The starting design is an 84-residue minibinder that lays two helices along a mostly helical surface of its target, ORF5 from Enterobacterales.

Target: MACIDPTQLNKLRNLLDELSDTQATNAIYFSWGNTHQQIADMRNVTPVSVRKSLEEARKKMGLNSLDSLRSVVTTRVQVHIWLACSQLSMSCLQNQ

Starting design: NSKIEIIEAQIKMIERMIKEFKKQVKYILKIMKKLKKNKKGDKKKKKKELKLLKVQVKILKMIIDDAEDQKEKFKILKEKLEKA

This is the structural model for those sequences.
């Protein structure tokens, strides 16, 4: 389950309104299974910068671990995707 | 028939999503178990995090139920089209 469209990324960032745009972007990439190095490469920043960003996101959300951060972000993304997908599926059923 | 093929694709997609949601439930339960075993740390902060994780499990279980129901609706529609 991956959202690769930049427009979709913007919508996903809105799900994490506690976080800055940078923190939300890093957290979303992190939830997709990317390492700090992979995120750093994608965003043209250092892995240390990514790690600090994820730690600040963790603190802002009141979580004790990066595993918990990953789970919260993953769940919010999965719920959003399911709601969008179920709306499209209902339209398909109703359209004939 | 192309209508039946579209419905089958929707069923397959829903099945994949259910699998991912169940995988996430298992992951959260592992985090909760690890957190409960850790006797060190702020008891109040630990309790707050466990409550948040429990809510996530509840939400995921609700959308799994919704997805199973949606899948059943598509299966019924497929059966109707095959009987015609």

Binder Met17, Phe21, Ile63 and Ala67 gather around target Trp82. Binder Gln24 and Gln56 hydrogen-bond to target Ser71 and Thr75, while binder Glu49 reaches the target loop at Asn64.

Every structure and binding outcome here is computed, not measured. Each variant is made from and compared with the reference, the best design so far. Mutations are always in the binder.

## Variant 1

Q: Glu49 hydrogen-bonds to target Asn64 and Ser68, and Ile63 touches target Val79 and Trp82. Is Glu49→Thr/Ile63→Leu bad news for binding?

A: Yes, predicted binding suffers. Leu63 keeps the same partners, while Thr49 holds target Asn64 but loses Leu63 and Ser68 of the target. Threonine's shorter reach may matter, though neither mutation is tested alone.

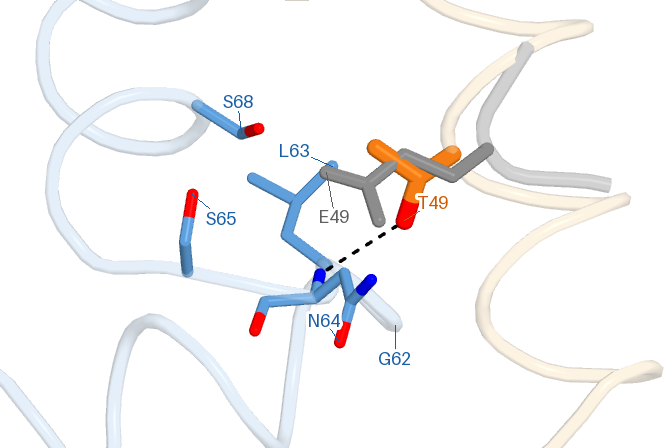
Glu49→Thr near target Asn64 and Ser68, with the old side chain gray, the new one orange and target residues blue. Dashes in these pictures mark polar contacts in a single prediction; the discussion ignores those that don't recur across predictions.

## Variant 2

Q: Gln56 hydrogen-bonds to target Ser71 and Thr75. Does Gln56→Tyr bind more tightly or more loosely?

A: Neither; it is predicted to bind about as well. Tyrosine rests against target Val72, Thr75 and Arg76, and a hydrogen bond to Arg76 may offset those lost.

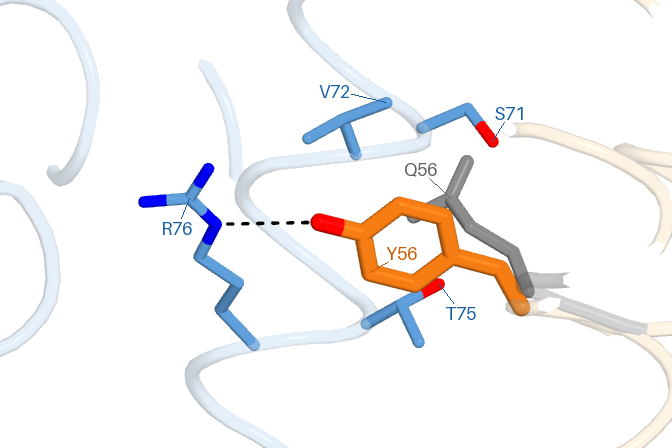
Gln56→Tyr with target Ser71, Val72, Thr75 and Arg76.

## Variant 3

Q: Ile7 has no steady target contact, and Gln10 hydrogen-bonds to target Ser89. Is Ile7→Ala/Gln10→His worth keeping?

A: Yes, predicted binding improves, and this becomes the reference. Ala7 stays out of contact. His10 keeps the hydrogen bond and lies against target Ser89 and Cys92, and binder Phe74 also reaches that cysteine. The added packing may help, but the mutations' effects cannot be separated.

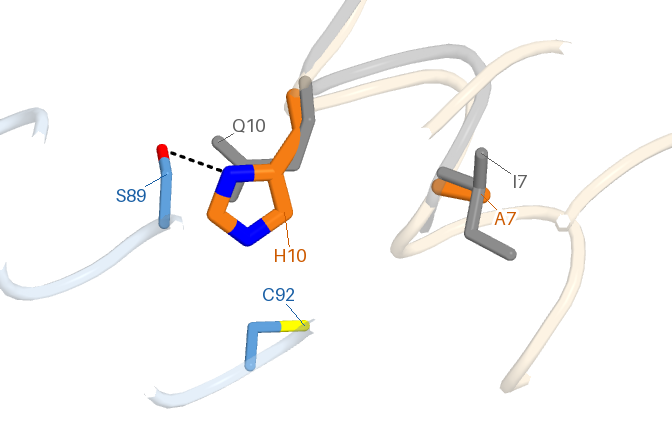
Ile7→Ala/Gln10→His with target Ser89 and Cys92.

## Variant 4

Q: Glu49 bonds to target Asn64 and Ser68, and Phe74 covers target Ser89, Cys92 and Leu93. Does Glu49→Asn/Phe74→Ile hurt binding?

A: Yes, predicted binding suffers greatly. Asn49 trades target Ser68 for the backbone of target Gly62, Ile74 retains only target Leu93, and binder His10 loses target Cys92. Either shortened side chain could be responsible.

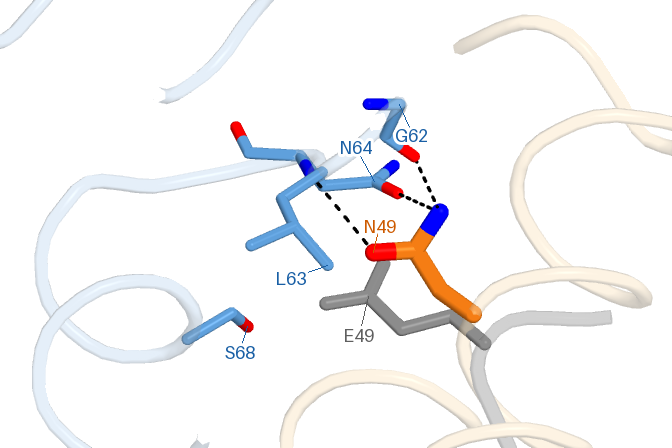
Glu49→Asn with target Gly62, Leu63, Asn64 and Ser68.

## Variant 5

Q: In the current reference, Gln56 bonds to target Ser71 and touches target Val72 and Thr75. Does Gln56→Tyr tighten or loosen binding here?

A: Neither; modelled binding is again similar. Tyrosine exchanges the bond to target Ser71 for one to target Arg76, apparently an even trade.

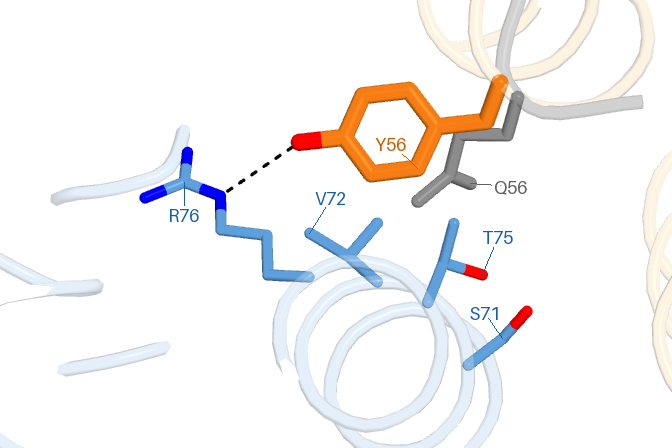
Gln56→Tyr beside target Ser71, Val72, Thr75 and Arg76.

## Variant 6

Q: Gln70 lies against target Trp82, Ser86 and Met90. Would Gln70→Leu be worth adopting?

A: Yes, computed binding improves, and Leu70 joins the reference. It touches only target Ser86, while binder Leu77 gains target Leu93 and some contacts elsewhere vanish. The contacts do not clearly explain the gain; leucine's nonpolar surface and preference for helices may contribute.

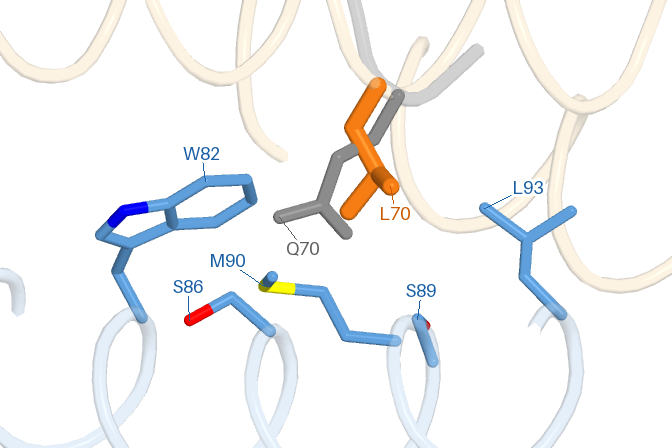
Gln70→Leu with target Trp82, Ser86 and Met90.

## Variant 7

Q: Ala67 sits against target Trp82. Is Ala67→Lys bad news?

A: Yes, predicted binding falls sharply, and the binder can no longer be placed reliably. A long, charged side chain probably cannot fit where alanine's methyl group meets the ring.

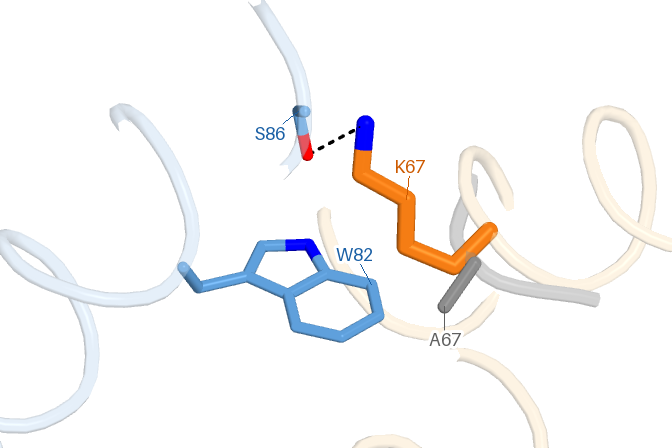
Ala67→Lys with target Trp82 and Ser86.

## Variant 8

Q: Met17 touches target Ile81, Trp82 and Cys85, and Leu60 touches target Thr75. Is Met17→Arg/Leu60→Tyr tighter or looser than the reference?

A: Far looser, by prediction, with no trustworthy arrangement to inspect. Arginine may bring charge into a hydrophobic patch, tyrosine may crowd the interface, or both.

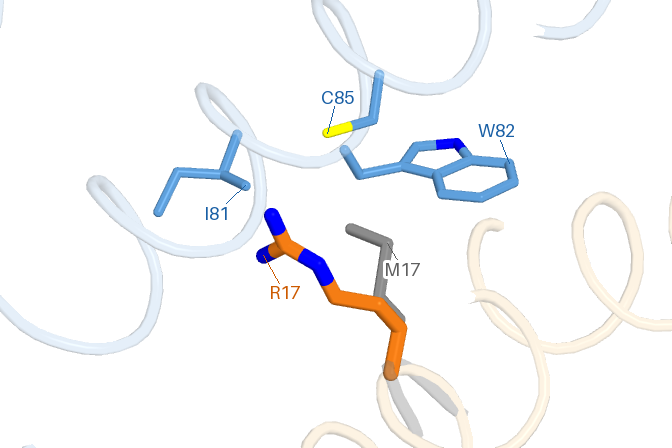
Met17→Arg overlaid on the reference pose, with target Ile81, Trp82 and Cys85.

## Variant 9

Q: Gln56 rests on target Val72 and Thr75. Is Gln56→Lys worth keeping?

A: No, predicted binding declines steeply, and the binder's placement becomes uncertain. Since bulky tyrosine is tolerated here, the likelier problem is positive charge, partly buried near target Arg76.

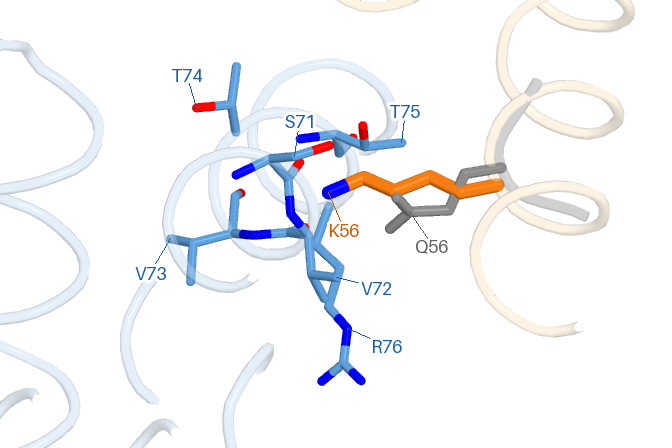
Gln56→Lys overlaid on the reference pose, with target Val72, Thr75 and Arg76.

## Variant 10

Q: Leu35 only grazes target Asn64. Does Leu35→Met harm binding?

A: No, the prediction is neutral. Methionine just brushes target Ser68, so this position seems too peripheral for the swap to matter.

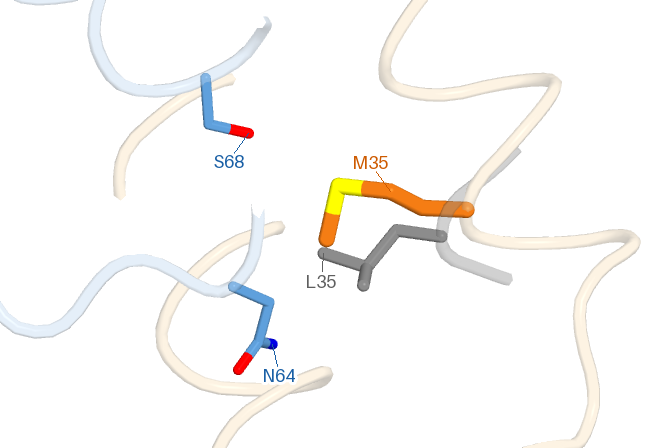
Leu35→Met with target Asn64 and Ser68.

## Variant 11

Q: Lys34 scarcely reaches target Asp67. Does Lys34→Arg bind more tightly or more loosely?

A: Neither; expected binding is about the same. Arginine forms a salt bridge with target Asp67, but competition from water may leave little net benefit.

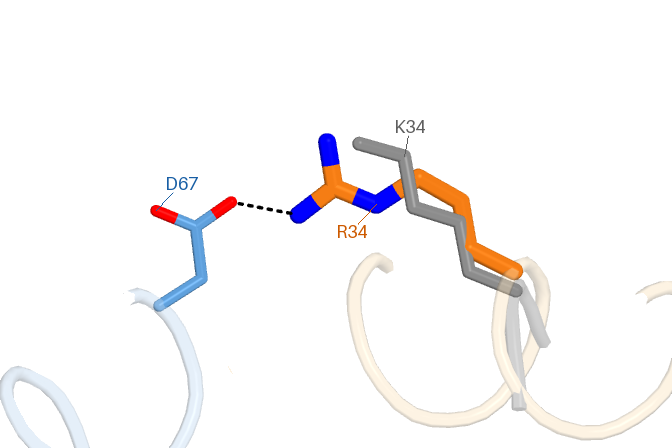
Lys34→Arg with target Asp67.

## Variant 12

Q: Leu70 contacts target Ser86. Would Leu70→Ala be worth adopting?

A: No, modelled binding declines. Ala70 touches target Trp82 instead, as does binder Asp66. Leucine outperforms both glutamine and alanine, suggesting that size and nonpolar character both matter here.

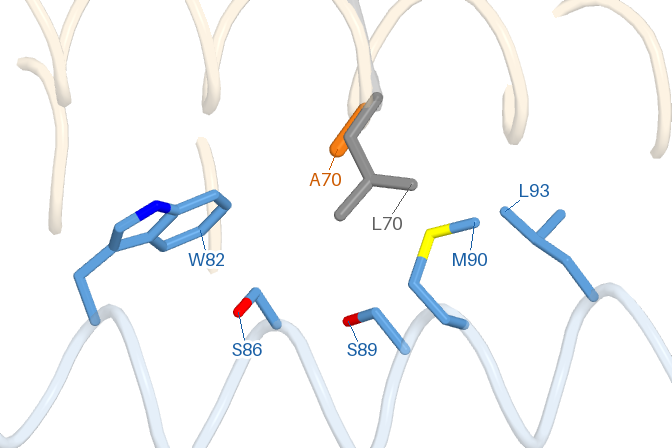
Leu70→Ala with target Trp82, Ser86 and Ser89.

## Variant 13

Q: Phe21 leans on target Gln78 and Trp82. Is Phe21→Met bad news?

A: No, it is neutral news for predicted binding. Methionine only skims target Gln78, but binder Ile14 now meets target Trp82, perhaps compensating.

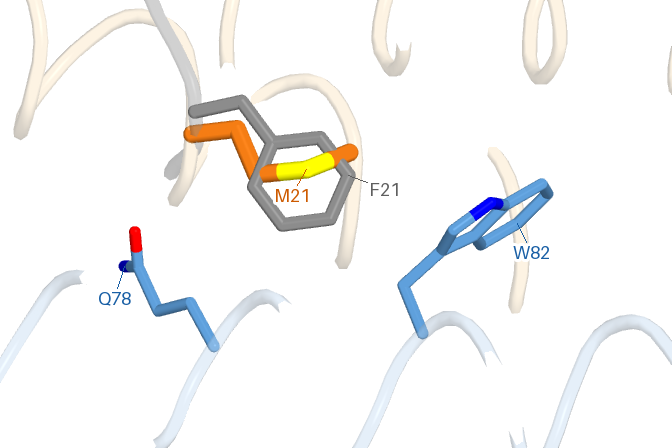
Phe21→Met with target Gln78 and Trp82.

## Variant 14

Q: Phe74 lies against target Ser89 and Leu93. Does Phe74→His tighten or loosen binding?

A: Neither; computed binding holds about level. Histidine still touches target Leu93 and hydrogen-bonds to target Ser89, so a polar ring seems an adequate substitute.

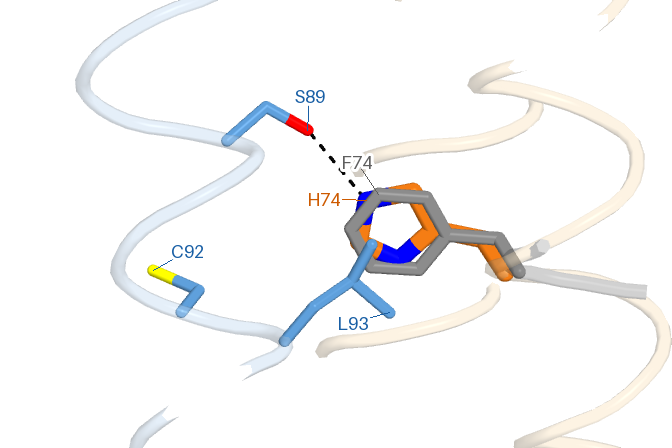
Phe74→His with target Ser89, Cys92 and Leu93.

## Variant 15

Q: Tyr27 hydrogen-bonds to target Asp67 and touches target Ser71. Is Tyr27→Asn worth keeping?

A: Not especially; predicted binding barely changes. Asparagine makes no lasting target contact, which suggests that tyrosine's interactions contribute little.

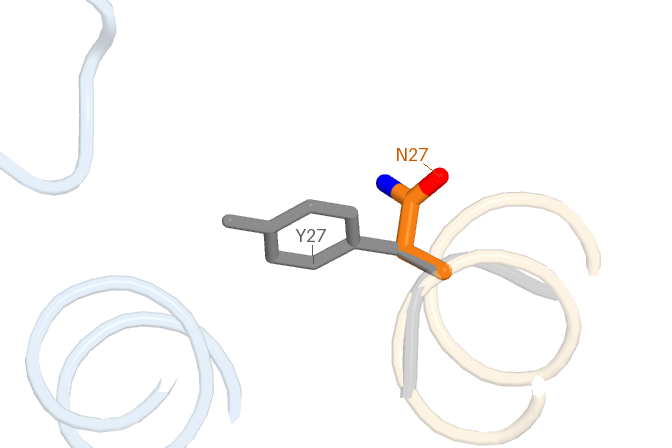
Tyr27→Asn, with the old binder overlaid on the new pose and no target residue close enough to draw.

## Variant 16

Q: Met17 nestles against target Ile81, Trp82 and Cys85. Does Met17→Phe hurt binding?

A: No, the modelled effect is neutral. Phenylalanine keeps the same partners, so this patch apparently accepts either large hydrophobic side chain.

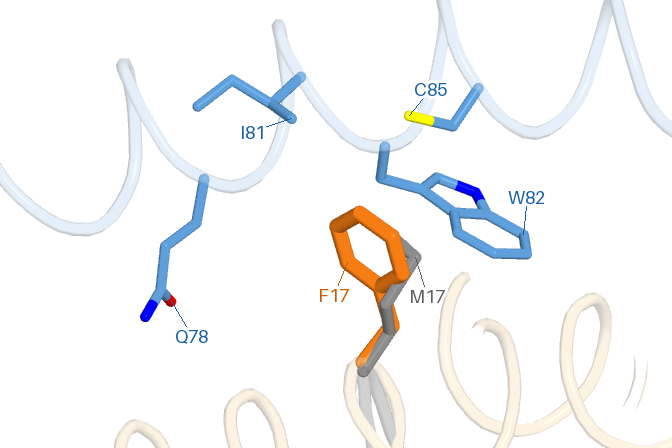
Met17→Phe with target Ile81, Trp82 and Cys85.

## Variant 17

Q: Phe21 touches target Gln78 and Trp82, and Glu49 bonds to target Asn64 and Ser68. Is Phe21→Arg/Glu49→Arg tighter or looser than the reference?

A: Much looser in the prediction, which settles on no dependable complex. Charge beside the tryptophan or the loss of glutamate's hydrogen-bond acceptors could each explain it.

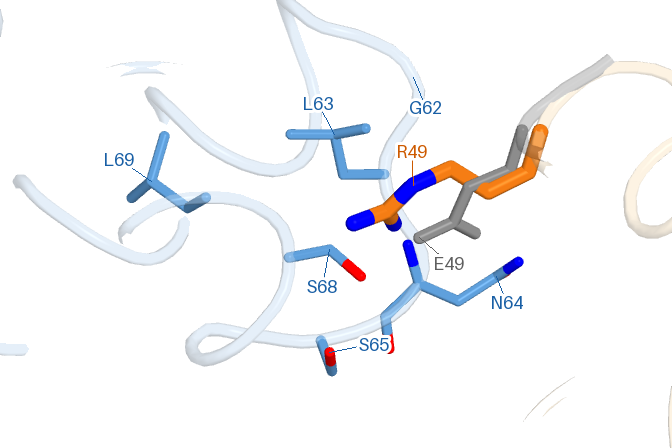
Glu49→Arg overlaid on the reference pose, with target Leu63, Asn64 and Ser68.

## Variant 18

Q: Gly41, in a binder loop, has no steady target contact. Would Gly41→Val be worth adopting?

A: Yes, predicted binding improves, and this becomes the reference. Valine settles against target Asn64, which gains a hydrogen bond to the backbone of binder Lys45 while losing its packing with binder Glu49. Valine may both add contact surface and stiffen the loop.

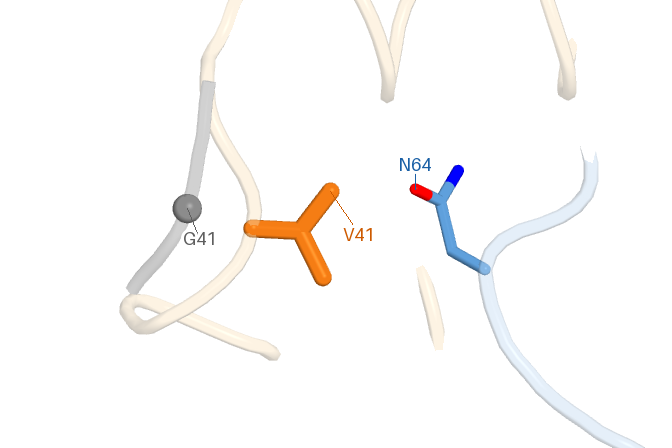
Gly41→Val with target Asn64.

## What the target wants

The best design is variant 18, carrying Ile7→Ala/Gln10→His/Gly41→Val/Gln70→Leu. It is predicted to bind far better than the start, with a confidently modelled interface.

Final design: NSKIEIAEAHIKMIERMIKEFKKQVKYILKIMKKLKKNKKVDKKKKKKELKLLKVQVKILKMIIDDAEDLKEKFKILKEKLEKA

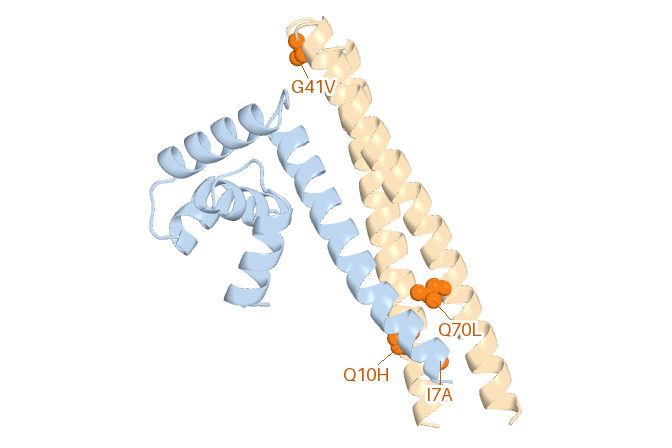
The final complex, with the target pale blue, the binder pale orange and side chains that differ from the start as orange spheres.

The predictions favor a hydrophobic center around target Trp82, with methionine or phenylalanine at binder positions 17 and 21, a small alanine at 67, and Leu60 and Ile63 alongside. Toward target Ser86 through Leu93, they favor leucine at binder position 70, a ring at 74, and histidine at 10, tested only together with Ala7.

The other end is more polar. Binder Gln24 hydrogen-bonds to target Ser71 and Thr75, and position 56 accepts uncharged glutamine or tyrosine. Binder Glu49 and Val41 hold the target loop at Asn64, although Glu49 is never changed alone.

The predictions argue against lysine at binder positions 56 and 67, against shrinking Leu70 and, less certainly because the mutations come in pairs, against arginine at 17, 21 or 49. Adding or removing polar contacts with target Asp67 makes little predicted difference.